# Tuning an antibody Fv against a fungal single-stranded DNA-binding protein

The target is a single-stranded DNA-binding protein from Mortierellaceae; the sequence may cover only one domain of it.

Target sequence: MVIIYLCHQPAIGSVRTLINKAIIVGRVGQDAETSQVGDRTVVHFSVATSETRKDDQDNLIQTTHWHRIVSWDQKRNPFLADRVHKGDLVYVEGPVHYKSYTGKDGTEKHLTEIVLKTFQSLSPKEHSKE

Starting antibody Fv (H: heavy chain, L: light chain, each numbered sequentially; target residues carry no prefix): VH: QVQLVESGGGLVKPGGSLRLSCAASGFTEYGSWISWVRQAPGKGLEWVGRINIKSSSSTTDYAAPVKGRFTFSRDDSKNTLYLQMSSLKTEDTALYYCTTKVLDPEEFPPFPFYWGQGTLVTVSS VL: DIQMTQSPSSLSASVGDRVTITCRASQSIYSKLNWYQQKPGKAPKFLIYAADNLRGGVPSRFRGSGSGTDFTLTISSLQPEDFATYYCQQRYSIAWTFGQGTKVEIK

Predicted complex (target, then binder):
Amino acid sequence: MVIIYLCHQPAIGSVRTLINKAIIVGRVGQDAETSQVGDRTVVHFSVATSETRKDDQDNLIQTTHWHRIVSWDQKRNPFLADRVHKGDLVYVEGPVHYKSYTGKDGTEKHLTEIVLKTFQSLSPKEHSKE
Amino acid sequence: QVQLVESGGGLVKPGGSLRLSCAASGFTEYGSWISWVRQAPGKGLEWVGRINIKSSSSTTDYAAPVKGRFTFSRDDSKNTLYLQMSSLKTEDTALYYCTTKVLDPEEFPPFPFYWGQGTLVTVSS
Amino acid sequence: DIQMTQSPSSLSASVGDRVTITCRASQSIYSKLNWYQQKPGKAPKFLIYAADNLRGGVPSRFRGSGSGTDFTLTISSLQPEDFATYYCQQRYSIAWTFGQGTKVEIK
Repeated sequence: MVIIYLCHQPAIGSVRTLINKAIIVGRVGQDAETSQVGDRTVVHFSVATSETRKDDQDNLIQTTHWHRIVSWDQKRNPFLADRVHKGDLVYVEGPVHYKSYTGKDGTEKHLTEIVLKTFQSLSPKEHSKE
Repeated sequence: QVQLVESGGGLVKPGGSLRLSCAASGFTEYGSWISWVRQAPGKGLEWVGRINIKSSSSTTDYAAPVKGRFTFSRDDSKNTLYLQMSSLKTEDTALYYCTTKVLDPEEFPPFPFYWGQGTLVTVSS
Repeated sequence: DIQMTQSPSSLSASVGDRVTITCRASQSIYSKLNWYQQKPGKAPKFLIYAADNLRGGVPSRFRGSGSGTDFTLTISSLQPEDFATYYCQQRYSIAWTFGQGTKVEIK
């Protein structure tokens, strides 16, 4: 347990960088949406990844994980808002950010986002349209 | 959760003025546009315009039939948006709704559209 | 403006019937289309987001499909509470436009 944590800590003697990067290849869950924060546009979409494992009885269990993607890049955002569609296969890369908010029941809730730095569509037009 | 409550509807003569209010609450840090949509009696839905609730300059957009006659504004101290209507015509008679798309992490999909109950505007002589 | 054409304008159906409503956009709106249900004297009720994403709490007998210009709302087994008017709405452009509505009535 401690060993796993130590493997992720920056090494002593490296003062240039700390690393915070998630890399996801998966399917877009909904068309990209926009919101406005001050005078800036923020683009949101989700990306699904799936994993398969066997249980104690050799049954296949599939687990789907949803990753929230946000983009603050004002130059790229019009393209993302127009072109990122449900079902697209995408490559996304960027730092993980953790936020909190007050839930509907008044309790503190947590939200995890990947702030988009690198994006590539891996879906040709025939894969993302009928 | 997001709540929208419209008020200020009533009866007015052609050429008159009326101010509608939309009390808005429950938005997240990812605020959005508040849109106005109207519905004439027995008719479909028609977009009227929108105002950004988070922009410092209160950016607005208007539908062509109302441009120049309708003006959106906001009072952040009251969390209230206003639709000032002037030079009213009989074809402006409608139930006026405010509505918004907003990020709500507890919803699926997480971008629900919330609507108010509407406020009725009747323009007749 | 992007014109949204619904078909049919009205239909009569019995409880248990499959109902299909279509919506065509005058240009591609990708999947930026919502469906709403409206009963007399009520605000529109949001049903389907982005062509085919059912809002939580909406019965699974409702299904949306389509992309580009052609979209469909299907009710697989009509229930008494489903008699209402249904609207599609494009939200691709700043100026939203709605279909003219489809009234679903008891046969």

Every structure and every binding outcome below is a model's computed prediction, not a measurement.

## 1. H:F111→M with L:S31→G

Per the predictions, H:F111→M together with L:S31→G appears to compromise binding, so the baseline stays as it was. H:F111 sits in the third heavy-chain loop, CDR-H3, where its ring packs against the target's E33 and H44. L:S31, in CDR-L1, only grazes the target's D31. The model finds no dependable placement for either new side chain, so their contacts can't be read. Methionine gives up the aromatic ring, which may matter beside H44, but the two changes can't be separated.

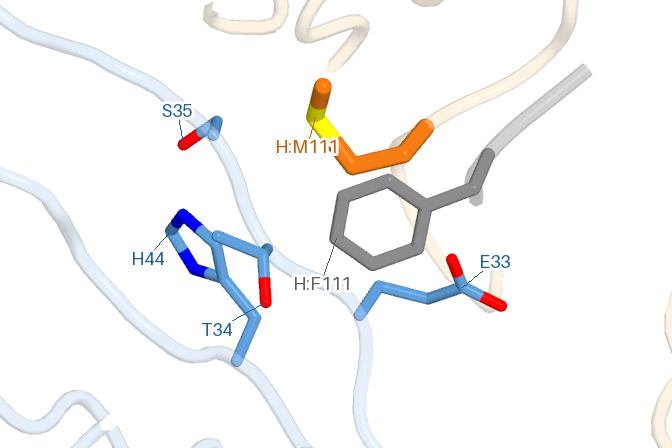
H:F111→M near the target's E33, T34, S35 and H44, with the old side chain in gray, the new one in orange and the target's residues in blue. Dashes in these pictures mark polar contacts in a single prediction; some don't hold up in repeat predictions, and the text doesn't count them.

## 2. H:D104→G with H:E106→R

Should H:D104→G and H:E106→R be made together, recognition of the target is predicted to deteriorate sharply. The baseline is kept. Both positions are in CDR-H3 and face a basic part of the target. In the baseline, H:D104 forms a salt bridge with K104, while H:E106 packs on Y101, G103 and K104 and hydrogen-bonds to the backbone of K104. The variant's own pose is too uncertain to interpret. Charge offers a likely reason: glycine removes one acid facing K104, and arginine places a positive charge near that lysine.

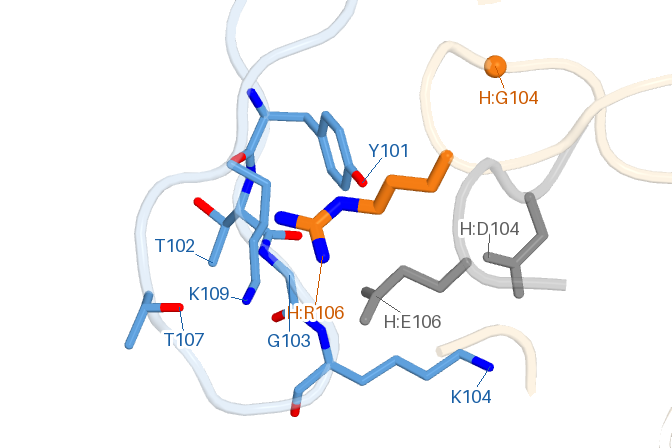
H:E106→R and H:D104→G, laid onto the earlier design's pose, near the target's Y101, G103, K104 and K109.

## 3. H:L103→Q with L:Y49→H

Against the baseline, the variant carrying H:L103→Q and L:Y49→H ties on predicted affinity. It is not carried forward. H:L103, in CDR-H3, makes only light contact with the target's H44; glutamine touches H44 and E113 just as lightly. L:Y49, a framework residue beside the light-chain loops, starts with packing and a hydrogen bond to E33. Histidine keeps only faint contact with E33 and Q30. The contacts don't explain why losing that hydrogen bond costs so little here.

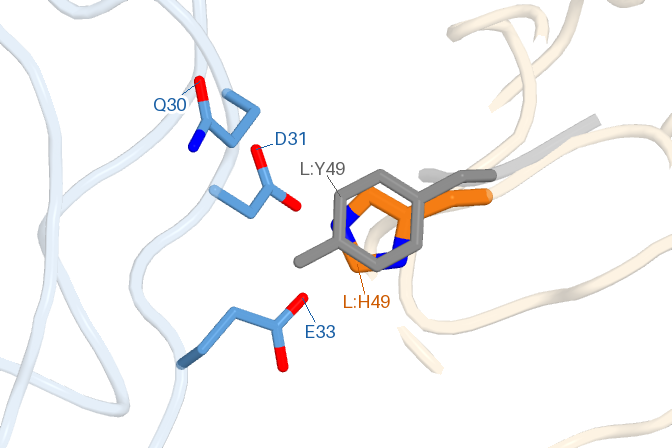
L:Y49→H near the target's Q30, D31 and E33.

## 4. H:N52→L, H:K54→S and H:P105→L

Binding is evaluated computationally for H:N52→L, H:K54→S and H:P105→L as a set, which is predicted to hurt it. The baseline doesn't move. In CDR-H2, H:N52 packs on the target's Q36, and H:K54 lightly touches Q36 and G38. In CDR-H3, H:P105 packs on Y101. None of the replacements has a placement firm enough to describe. Leucine at 52 swaps a polar side chain for a greasy one opposite polar Q36, a plausible cost, though any of the three changes could be responsible.

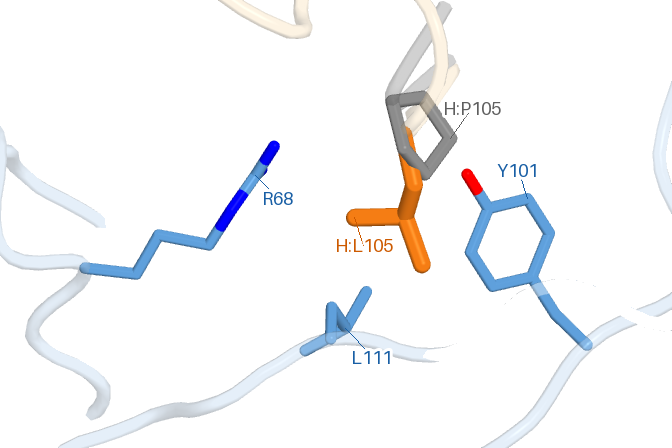
H:P105→L near the target's R68, Y101 and L111.

## 5. H:F111→Y with L:Y30→F

The pair H:F111→Y and L:Y30→F likely disfavors complex formation, according to the model. The baseline remains in place. H:F111 packs on the target's E33 and H44, while L:Y30, in CDR-L1, packs on H85 and K129. One change adds a hydroxyl group and the other removes one; both keep an aromatic ring. The new contacts aren't resolved with confidence. The result suggests that a ring at each position is not enough by itself, but it doesn't show which change does the harm.

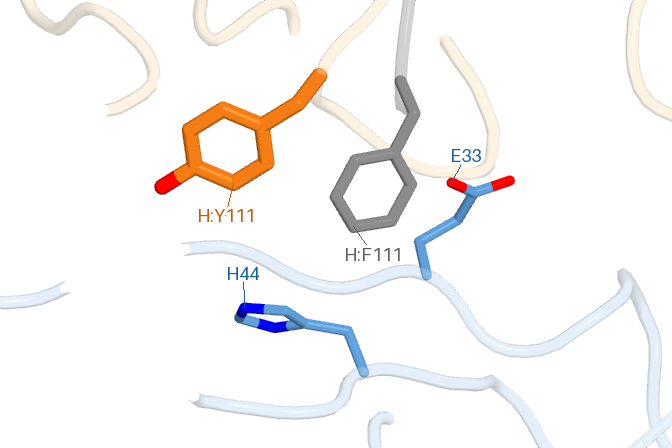
H:F111→Y, laid onto the earlier design's pose, near the target's E33 and H44.

## 6. H:S56→V, H:P110→D and L:S31→G

Mutant H:S56→V, H:P110→D, L:S31→G; predicted target binding is diminished. The baseline is unchanged. All three original residues make only slight contact: H:S56 (CDR-H2) with the target's D39, H:P110 (CDR-H3) with Q30, and L:S31 (CDR-L1) with D31. The model can't place their replacements reliably. Valine and glycine both remove a polar side chain next to a target aspartate, which may contribute. The individual costs remain unknown.

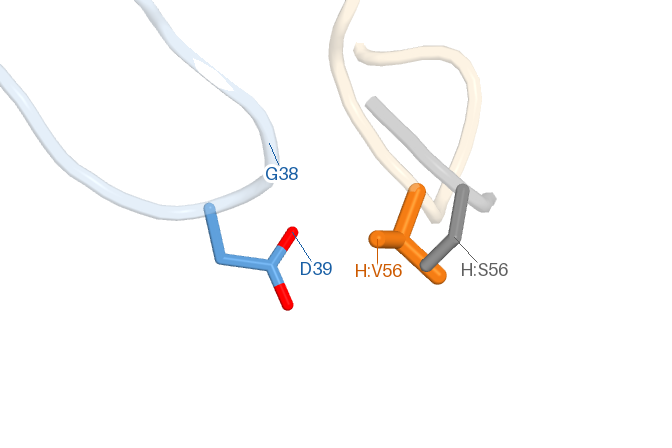
H:S56→V near the target's G38 and D39.

## 7. H:E106→D

Per the predictions, H:E106→D appears to be neutral, and the baseline is retained. Glutamate at this CDR-H3 position packs on the target's Y101, G103 and K104 and hydrogen-bonds to the backbone of K104. Aspartate gives up those K104 contacts but gains a hydrogen bond to Y101 and a salt bridge with K109. H:Q1, at the start of the heavy chain, now packs on K104. The likely reason for the tie is that the shorter side chain keeps its negative charge and finds another lysine to pair with.

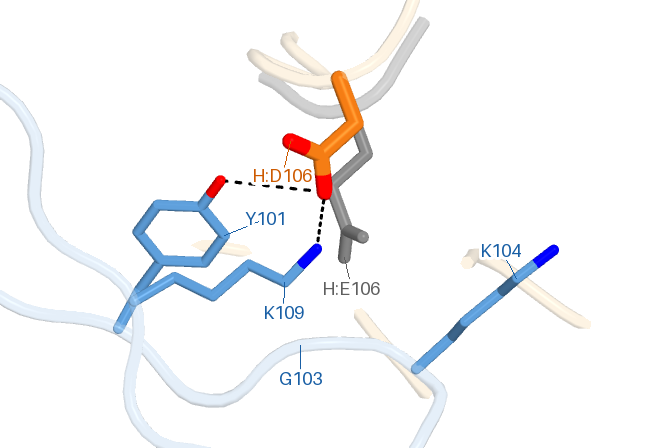
H:E106→D near the target's Y101, G103, K104 and K109.

## 8. H:E106→D, H:P112→F and L:R91→Y

Should H:E106→D, H:P112→F and L:R91→Y be made together, recognition of the target is predicted to improve. This variant becomes the new baseline. H:D106 now hydrogen-bonds to the target's Y101 and to the backbone of K104. In CDR-L3, L:R91 gives up a salt bridge with E33, and L:Y91 packs on E33 and hydrogen-bonds to it instead. H:F112 has no steady target contact, and neither did the proline.

The antibody also shifts on the target. H:S32 and H:W33 pick up packing on Q36, while H:E29 loses its salt bridge with K99. Since H:E106→D alone only ties, the gain probably depends on the other changes or on the combination; nothing here isolates one.

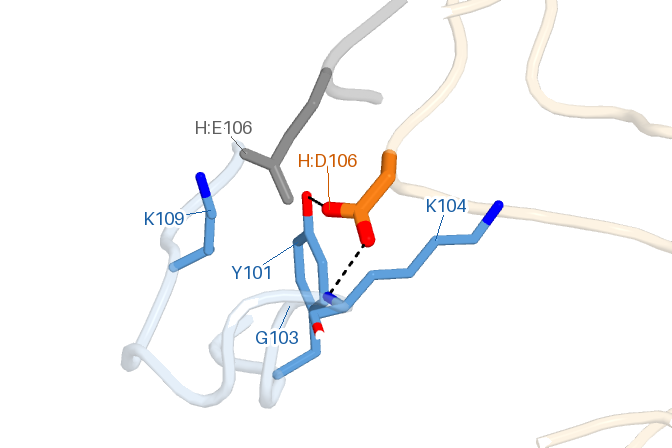
H:E106→D, in the variant that also carries H:P112→F and L:R91→Y, near the target's Y101, G103, K104 and K109.

## 9. H:D106→Y with L:K32→N

Against the baseline, the H:D106→Y, L:K32→N variant loses by a wide margin on predicted affinity. The baseline holds. H:D106 hydrogen-bonds to the target's Y101 and the backbone of K104. L:K32, in CDR-L1, forms a salt bridge with E33 and hydrogen-bonds to the backbone of A32. No trustworthy pose emerges for the replacements. Both changes remove a charge that suits its surroundings, a likely source of the loss, though its division between them is unknown.

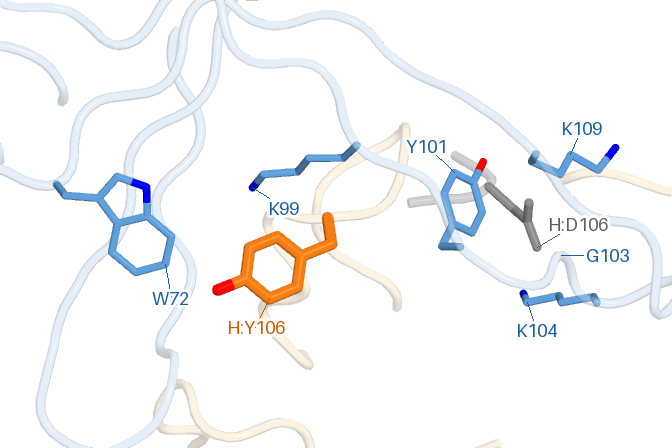
H:D106→Y, laid onto the earlier design's pose, near the target's Y101, G103, K104 and K109.

## 10. L:K32→R

Binding is evaluated computationally for L:K32→R alone, which is predicted to hurt it. The baseline stands. Arginine keeps the positive charge, but its salt bridge moves from the target's E33 to D31. It still hydrogen-bonds to the backbone of A32 and adds the backbone of A81. Elsewhere, H:W33 loses packing on Q36 and H:F108 loses packing on Q30, while L:Y49 gains a hydrogen bond to E33. Positive charge alone therefore seems insufficient; lysine's pairing with E33 may be what counts.

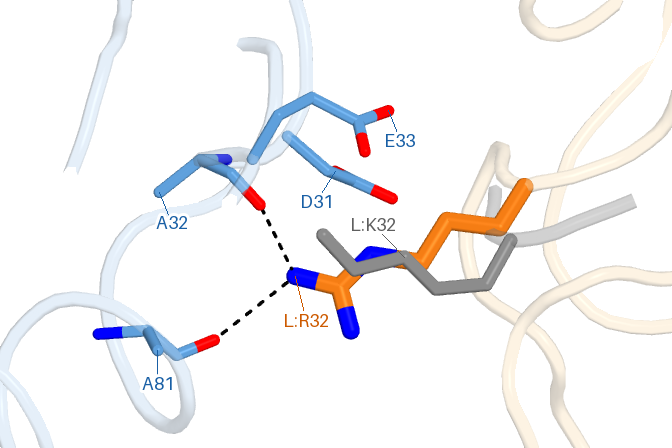
L:K32→R near the target's D31, A32, E33 and A81.

## 11. H:Y30→F with H:D104→G

The pair H:Y30→F and H:D104→G likely disfavors complex formation strongly, the model predicts. It is set aside and the baseline kept. In this baseline H:Y30, in CDR-H1, makes only passing contact with the target's Q36, whereas H:D104 holds a salt bridge with K104. The variant's contacts are too uncertain to interpret. Losing the acid opposite K104 is a reasonable suspect, but the tyrosine's lost hydroxyl can't be ruled out.

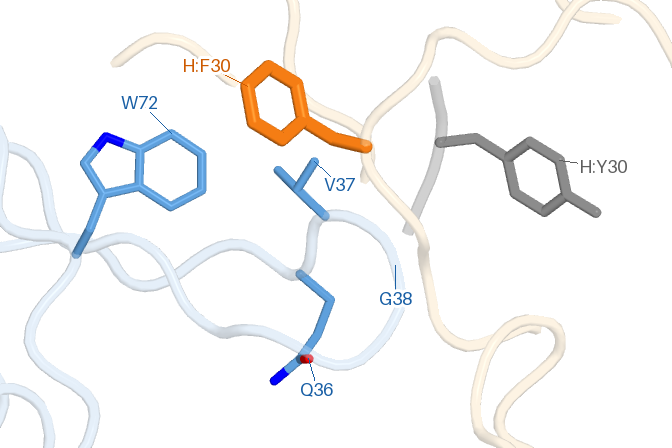
H:Y30→F, laid onto the earlier design's pose, near the target's Q36, V37, G38 and W72.

## 12. H:W33→I, H:F108→E and L:S31→N

Mutant H:W33→I, H:F108→E, L:S31→N; predicted target binding is severely diminished. The baseline stays. H:W33 (CDR-H1) packs on the target's Q36. H:F108 (CDR-H3) packs on Q30, S46 and R68. L:S31 (CDR-L1) now packs on D31 and hydrogen-bonds to it through both side chain and backbone. The new side chains can't be located with confidence. Two aromatic rings disappear at once, which may strip away much of the packing, but no single change can be blamed.

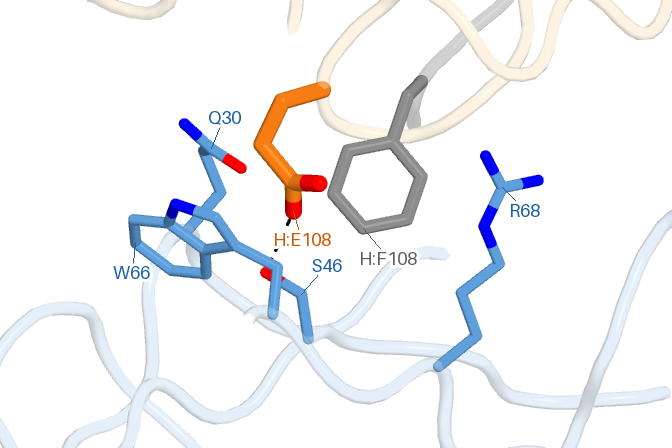
H:F108→E near the target's Q30, S46, W66 and R68.

## 13. H:P110→L with L:Y30→W

Per the predictions, H:P110→L with L:Y30→W appears to boost binding, and the pair enters the baseline. L:Y30 packs on the target's H85; tryptophan keeps that contact and extends to H127 and S128. H:P110 packs on H44, but H:L110 makes no steady contact. H:Y30 regains packing on V37 and H44, and H:E29 regains its salt bridge with K99. Some hydrogen bonds disappear, including that of H:K101 to the backbone of T34. Tryptophan's larger aromatic surface is a plausible contributor, though the leucine's share is unknown.

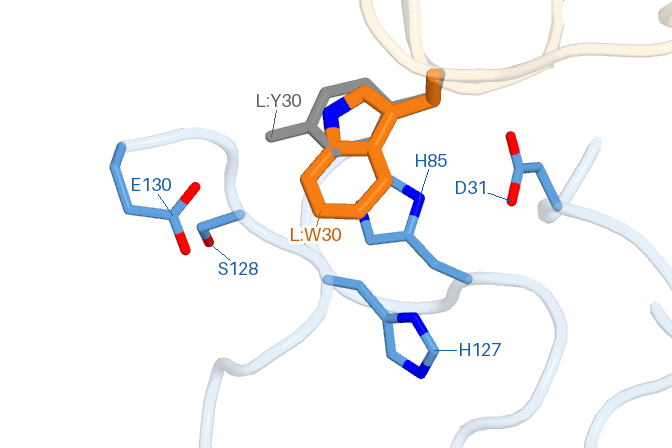
L:Y30→W near the target's D31, H85, H127 and S128.

## 14. H:F111→H

Should H:F111→H be made, recognition of the target is predicted to improve. This single change joins the baseline. Phenylalanine packs on the target's E33 and S35. Histidine keeps the packing on E33 and replaces the S35 contact with a hydrogen bond. Nearby, H:S32 and H:N52 gain hydrogen bonds to the backbone of G38, and H:W33 gains one to Q36. The likely advantage is a ring that is also polar, suited to both acidic E33 and the serine beside it.

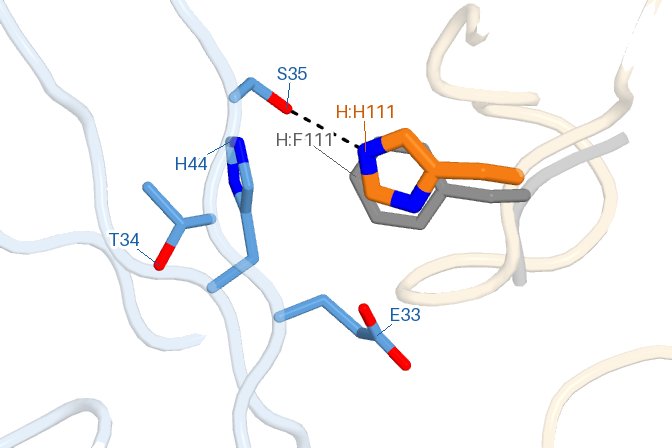
H:F111→H near the target's E33, T34, S35 and H44.

## 15. H:H111→F with L:K32→R

Against the baseline, the H:H111→F, L:K32→R variant loses heavily on predicted affinity. The baseline is untouched. Phenylalanine packs on the target's E33 and H44 but loses the hydrogen bond to S35. L:R32 hydrogen-bonds to the backbones of A32 and A81 but no longer packs on E33 or forms a salt bridge with it. Each half agrees with an earlier single change: histidine was favored over phenylalanine, and lysine over arginine. Weaker polar and charged pairing around E33 and S35 is the likely common thread.

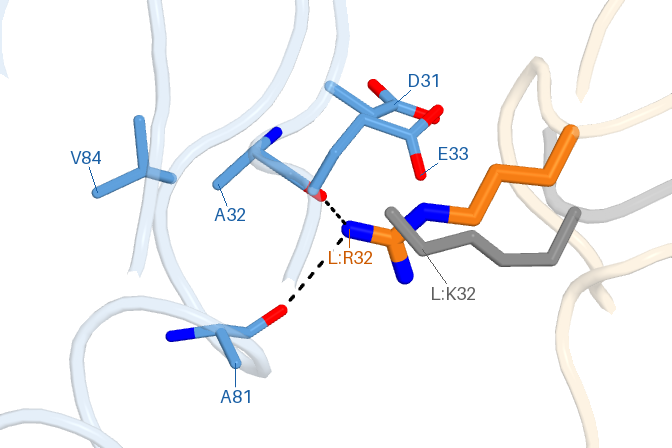
L:K32→R, in the variant that also carries H:H111→F, near the target's D31, A32, E33 and A81.

## 16. H:S32→D with H:F108→R

Binding is evaluated computationally for H:S32→D with H:F108→R, which is predicted to hurt it badly. The baseline is kept. H:S32 lies close against the target's strand, with hydrogen bonds to Q36 and to the backbone of G38. H:F108 packs on H44, F45, S46, R68 and V70. Neither replacement has a reliable modelled position. Arginine trades an aromatic ring for a positive charge near R68, a likely mismatch, but the aspartate may also contribute.

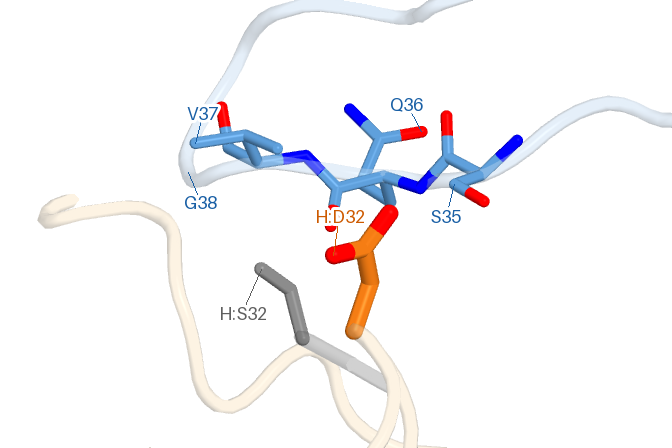
H:S32→D, laid onto the earlier design's pose, near the target's S35, Q36, V37 and G38.

## 17. H:L103→F

The change H:L103→F likely disfavors complex formation, by the model's estimate, and the baseline remains. Leucine and phenylalanine both pack on the target's H44, so the direct contact survives. The losses lie around it: H:K101 no longer hydrogen-bonds to the backbone of T34, H:D106 loses its salt bridge with K109, and H:Y30 loses packing on S35. The bulkier ring may disturb these neighbors.

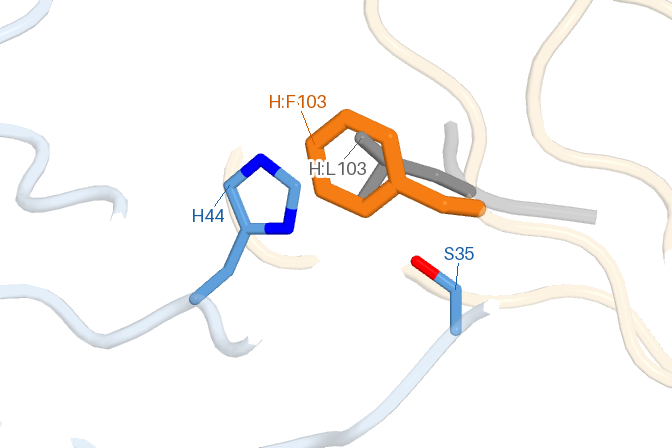
H:L103→F near the target's S35 and H44.

## The final design

The best design is the one reached in round 14. It carries H:E106→D, H:P110→L, H:F111→H, H:P112→F, L:Y30→W and L:R91→Y, and is predicted to bind far better than the start. Its modelled interface is only moderately confident.

Final antibody Fv: VH: QVQLVESGGGLVKPGGSLRLSCAASGFTEYGSWISWVRQAPGKGLEWVGRINIKSSSSTTDYAAPVKGRFTFSRDDSKNTLYLQMSSLKTEDTALYYCTTKVLDPDEFPLHFFYWGQGTLVTVSS VL: DIQMTQSPSSLSASVGDRVTITCRASQSIWSKLNWYQQKPGKAPKFLIYAADNLRGGVPSRFRGSGSGTDFTLTISSLQPEDFATYYCQQYYSIAWTFGQGTKVEIK

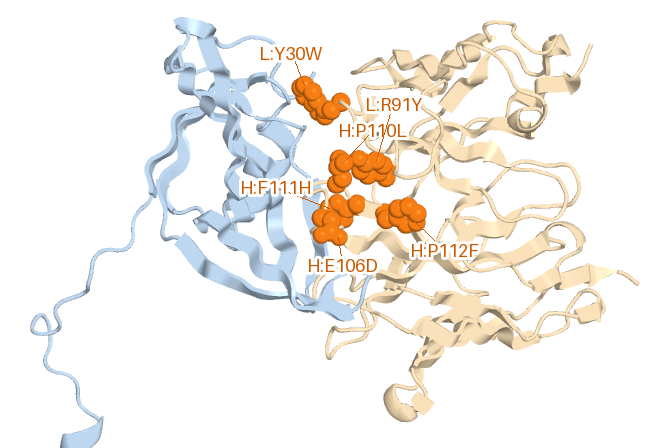
The whole final complex, with the target in pale blue, the binder in pale orange and the side chains that differ from the start as orange spheres.

## What this target wants from a binder

The predictions favor acids in CDR-H3 facing the target's K104 and K109. At H:106, aspartate and glutamate tie when swapped alone; arginine and tyrosine fare far worse, though each came with another change. Keep H:D104 too: both variants with glycine there lost heavily, again in company.

Around E33, they favor lysine at L:32, the clearest light-chain lesson, since arginine loses even alone. Histidine at H:111 is favored over phenylalanine. Tyrosine at L:91 belongs to a winning set, but its own share is unproven.

Near H44, F45 and V70, an aromatic side chain at H:108 looks valuable, and charged replacements are best avoided, with the caution that both were tested alongside other changes. Leucine at H:103 is preferred to phenylalanine; glutamine there tied in an earlier background, together with another change.

By H85 and S128, a broad aromatic at L:30 looks promising, with tryptophan part of a winning pair. Along Q36 and G38, small, polar H:S32 and aromatic H:W33 are sensible to retain, though neither was tested alone.

Above all, avoid losing or reversing a charge that already has a partner, and don't assume that a similar side chain will keep the same contacts.